# A minibinder against a Halomonas DUF1311 protein

A tryptophan, carried on a helix just before a loop, is the landmark of this site on the DUF1311 domain-containing protein from Halomonas. Every structure here is a model, and the effect of each change on binding is computed, not measured.

Target sequence: MNYIVGLILTFATLPAFASDTAQDCENAMSTMEINQCAQLELGTAEADMQRYLDAVLNEHEADAALVESIQQAQESWEGYRQAHCDAVYTQWRDGTIRGVMSLSCKKQLTQARTHTLWESFLVTMEGESLLPEPEH

Starting binder, 76 residues: MEELIEKLKAGAKDEFGFGEEELEIAEKALKYIVENGLPITLKSAKEAYIKIAKNYFGKEILARFFAAKLVELASQ

That tryptophan, target W92, meets binder F18, E22 and L62. The binder's fourth helix lays I61 and F65 on a hydrophobic patch around target I34 and V100, and its R64 forms a salt bridge with target E41. Mutations are always in the binder, and each mutant is built on and compared with the template, the best design so far.

## The fourth helix and its flanks

I61M increases predicted affinity. In the fourth helix, methionine keeps isoleucine's contacts with target V100, M101 and S104 but gives up target I34. An unbranched, flexible chain may fit this surface more easily. The mutant becomes the template.

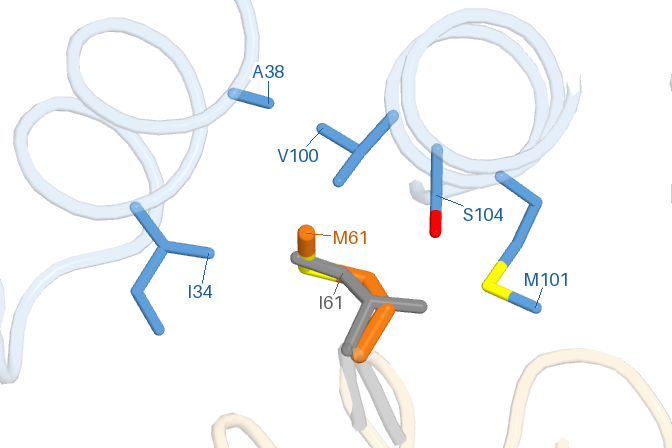
I61M beside target I34, V100, M101 and S104, with the old side chain gray, the new one orange and target residues blue. Each close-up shows one of several predicted models, with close polar atoms joined by dashes; the discussion ignores those that don't recur across predictions.

F16I, L42R and F65E together rank far worse. The template's side chains cover, respectively, target I97, target N27 and M29, and the patch around target I34, while the mutant cannot be placed reliably. Burying a charge at binder position 65 is a plausible cause, though it is not tested alone.

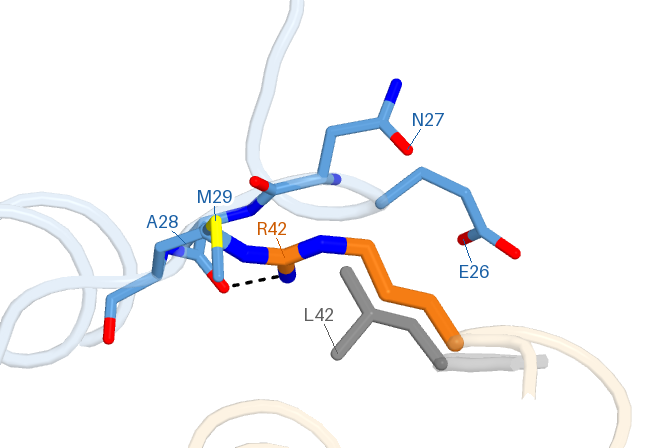
L42R near target N27 and M29.

E15K, E22T, R64H and E72I are predicted to be strongly deleterious. No trustworthy binding geometry emerges. Histidine is unlikely to preserve the salt bridge to target E41, and threonine may fall short of target W92, but the blame cannot be divided.

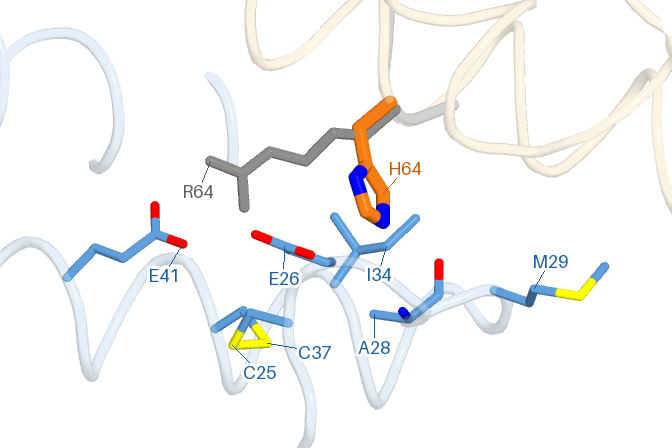
R64H, overlaid on the template's pose, near target I34, C37 and E41.

## Around target W92 and the adjoining loop

With F16W, F18Y and E60I, predicted affinity drops sharply. The enlarged aromatics still meet target I97 and W92, respectively, while binder position 60 loses its glancing contact with target K107. Binder M61 trades target M101 for target A38, suggesting that the fourth helix sits differently.

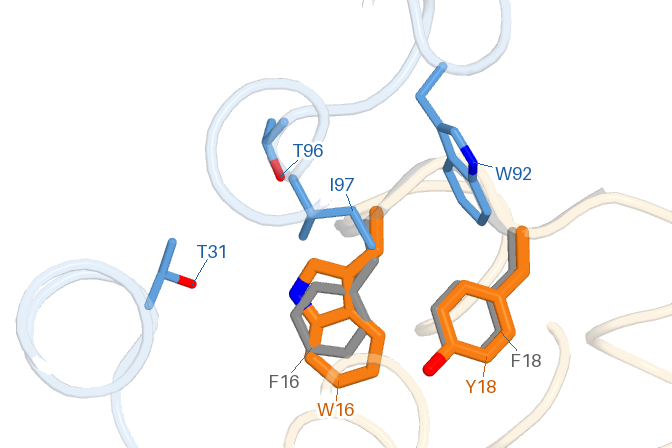
F16W and F18Y with target W92, T96 and I97.

The E22G, F57P, L62Q mutant comes out far behind in the prediction. Glycine abandons target W92, and the loop proline gives up target V88 and C105, whereas glutamine still reaches target W92 and M101. Lost packing and altered backbone preferences could both contribute.

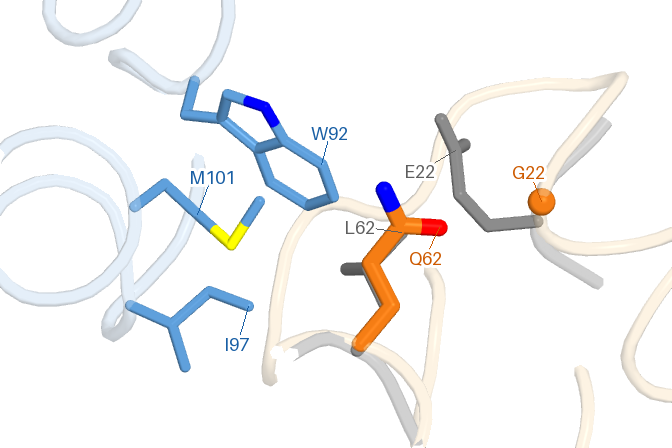
L62Q and E22G beside target W92 and M101.

E15I, L42A and L62F are predicted to diminish binding greatly. The new phenylalanine adds a contact with target I97, but binder F16 stops packing there, forming a backbone hydrogen bond instead, and binder F18 leaves target W92. The larger ring may crowd its neighbors. Alanine also loses target N27.

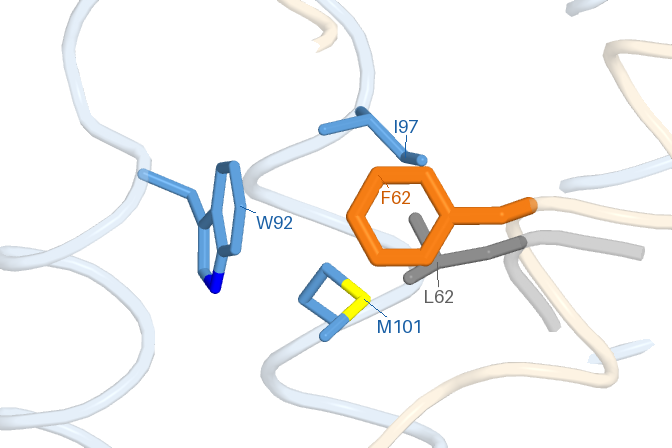
L62F among target W92, I97 and M101.

G17E alone ranks worse. This loop glycine only brushes target W92 and G95, while glutamate rests against target D94 and G95. The added contact brings two acids together, and the loop may also need glycine's flexibility.

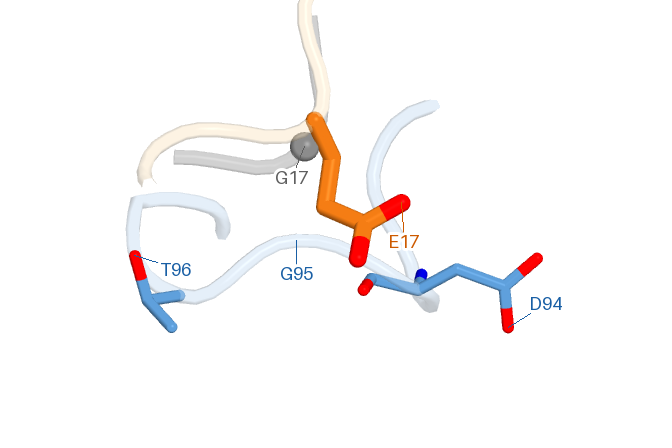
G17E next to target D94, G95 and T96.

## The rim of the interface

A12L, F16Y, G58N and S75K are together predicted to boost binding. Tyrosine keeps the first helix against target I97. In the loop before the fourth helix, asparagine replaces faint contacts with hydrogen bonds to target S104, Q108 and the M101 backbone, although binder F57 loses target V88. Binder positions 12 and 75 have no stable target contact before or after. None of the mutations is isolated here, and all four enter the template.

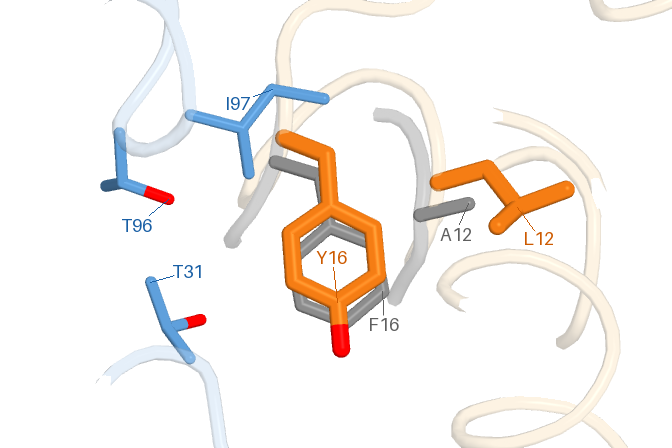
F16Y and A12L, shown with target T31, T96 and I97.

E15Q is predicted to be neutral. Both residues hydrogen-bond to target T96 through the binder backbone, which probably explains why removing the charge matters little. The template keeps glutamate.

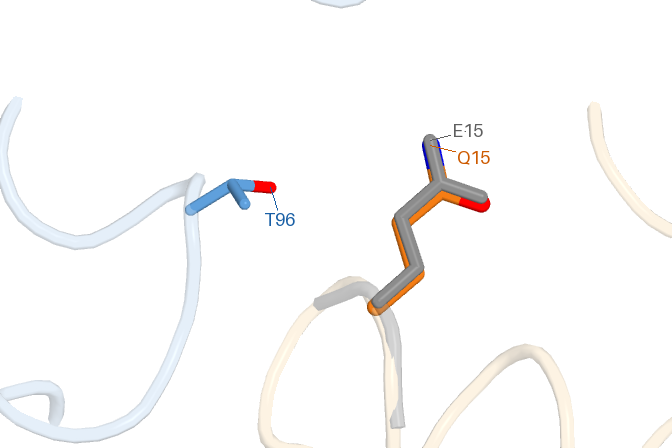
E15Q beside target T96.

V71I leaves predicted affinity about where it is. Either side chain, late in the fourth helix, leans on target M29, and the extra carbon finds no new partner. Valine stays.

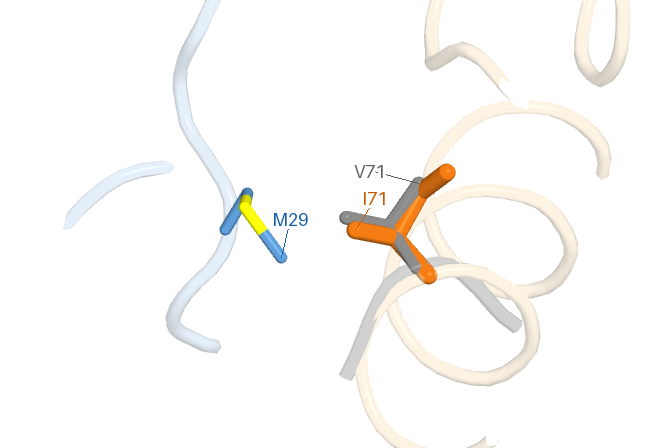
V71I against target M29.

## Across the target's helical face

Combining E15V, F18Y, R64D and F65L decreases predicted affinity greatly. Aspartate loses the salt bridge to target E41 and only grazes target I34. Leucine retains target I34 and I97 but misses target T31 and V100, and tyrosine moves from target W92 to I97. The backbone bonds to target T96 survive, so these other losses seem likelier causes.

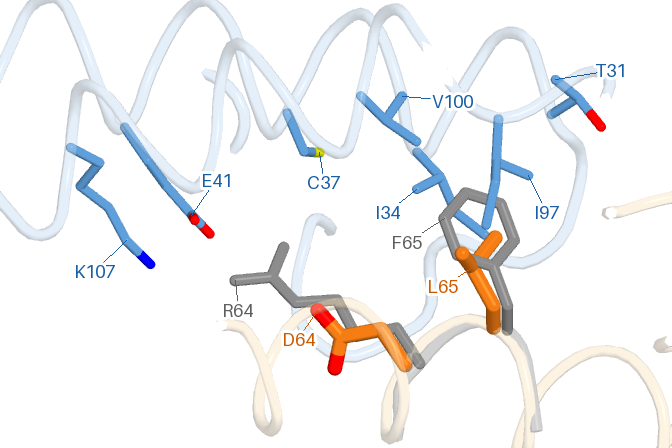
F65L and R64D facing target T31, I34, E41, I97 and V100.

E22R, Y56M and L62Q come out ahead in the prediction. Arginine, in the second helix, keeps the contact with target W92, where a cation may interact favorably with the ring. Glutamine also stays on that tryptophan but releases target M101. Binder position 56 still has no lasting target contact, while binder M61 gains target I34. All three mutations are carried forward. L62Q also appears in an earlier mutant that ranks far worse, so its own contribution is uncertain.

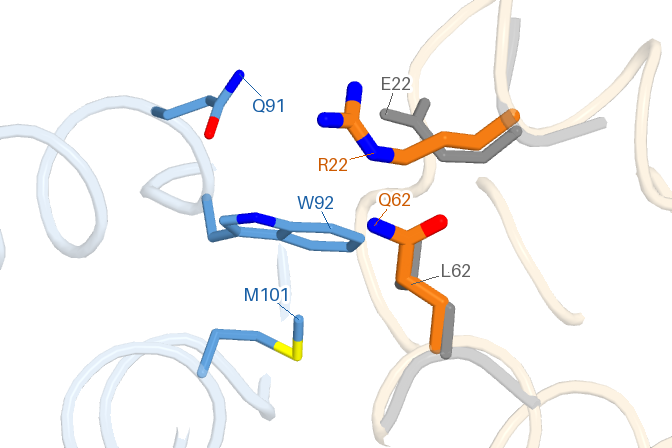
L62Q and E22R around target Q91, W92 and M101.

The reversion N58G ranks about level with the template. Asparagine's hydrogen bonds to target M101 and S104 give way to one from the glycine backbone to target Q108. Those side-chain bonds therefore look dispensable here, a caution against crediting them with the earlier gain. Asparagine is retained.

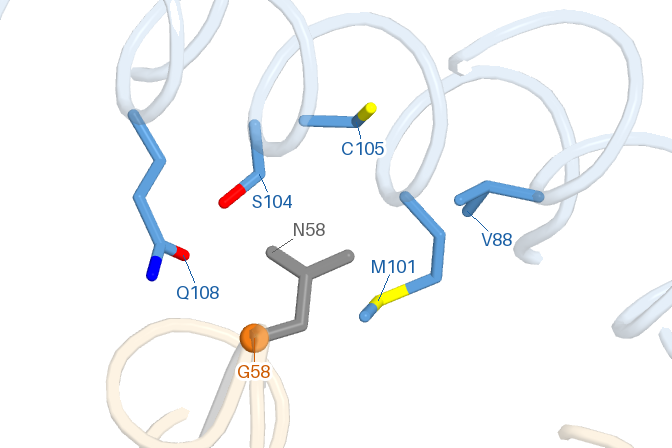
N58G near target M101, S104 and Q108.

M61R is predicted to be highly deleterious. Arginine still lies along target V100, M101 and S104, but it loses target I34, approaches the positive target K107 and pairs with target E41. The binder shifts, and its R64 loses its own bridge to that glutamate. The new salt bridge apparently just displaces an existing one while bringing charge onto a largely nonpolar patch.

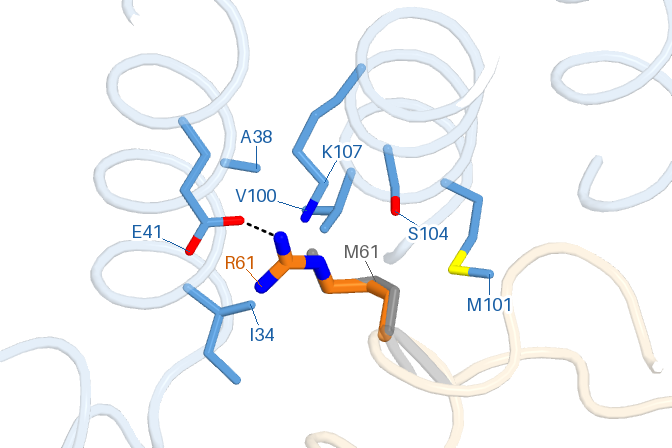
M61R with target E41, V100, M101, S104 and K107.

## The binder's first helix and the loop before its fourth

Y16N, F57V, N58D and F65E fall far behind in the prediction. With no dependable pose, only the old contacts offer clues. The mutations remove aromatic rings from target I97, from target C105 and Q108, and from the patch around target I34. Both mutants containing F65E fare this way, but both also alter binder position 16.

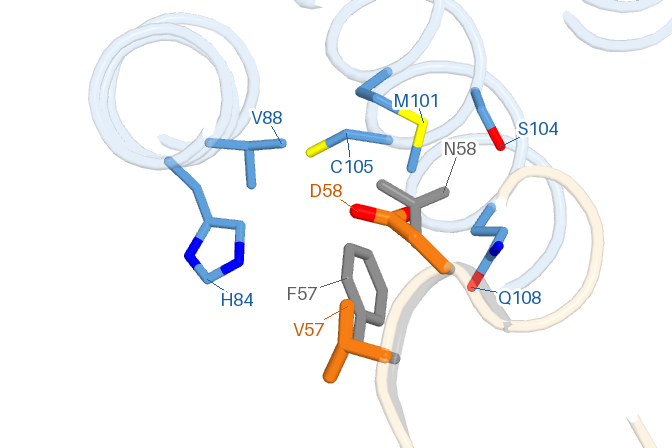
N58D and F57V, overlaid on the template's pose, near target M101, S104, C105 and Q108.

Y16I, K46F and F57Y rank far worse. The binder's placement is again uncertain. Phenylalanine cannot supply lysine's hydrogen bond to the backbone of target E26, isoleucine removes the ring beside target I97, and tyrosine adds a hydroxyl to the ring that meets target C105 and Q108. Any of these could matter.

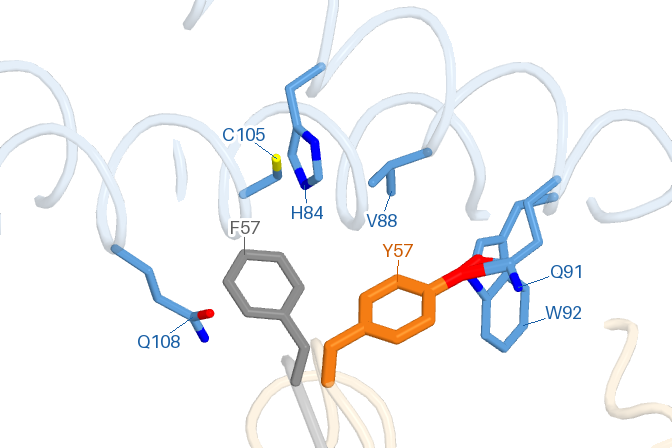
F57Y among target H84, V88, C105 and Q108.

## The whole interface

The best design is the template produced by E22R, Y56M and L62Q, which also carries A12L, F16Y, G58N, I61M and S75K. It ranks far better than the start, and its interface is predicted with confidence.

Final binder: MEELIEKLKAGLKDEYGFGEERLEIAEKALKYIVENGLPITLKSAKEAYIKIAKNMFNKEMQARFFAAKLVELAKQ

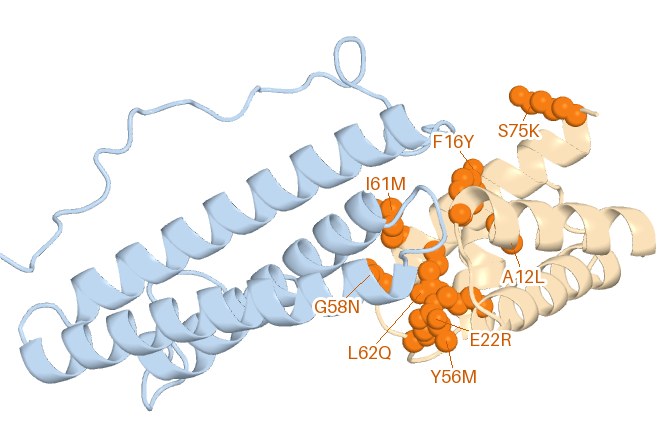
The final complex, with the target pale blue, the binder pale orange and side chains that differ from the start as orange spheres.

The predictions favor a fourth helix that presents a nonpolar face to target I34, V100 and M101. The clearest evidence is at binder position 61, where methionine ranks above isoleucine and arginine ranks far below methionine. Combined mutations suggest, less directly, keeping binder F65 on that patch and binder R64 opposite target E41.

Around this core, the favored design sets its F18, R22 and Q62 against target W92, its Y16 on target I97 and its F57 on target C105. Binder L42 and V71 cover target M29, and binder K46 bonds to the backbone of target E26. There is some latitude at the rim, where E15Q, N58G and V71I are predicted to be neutral.

The predictions argue against arginine at binder position 61 and glutamate at 17. More tentatively, they disfavor acids at binder positions 64 and 65, loss of the ring at 16 or 57, and the bulkier F16W, F18Y and L62F.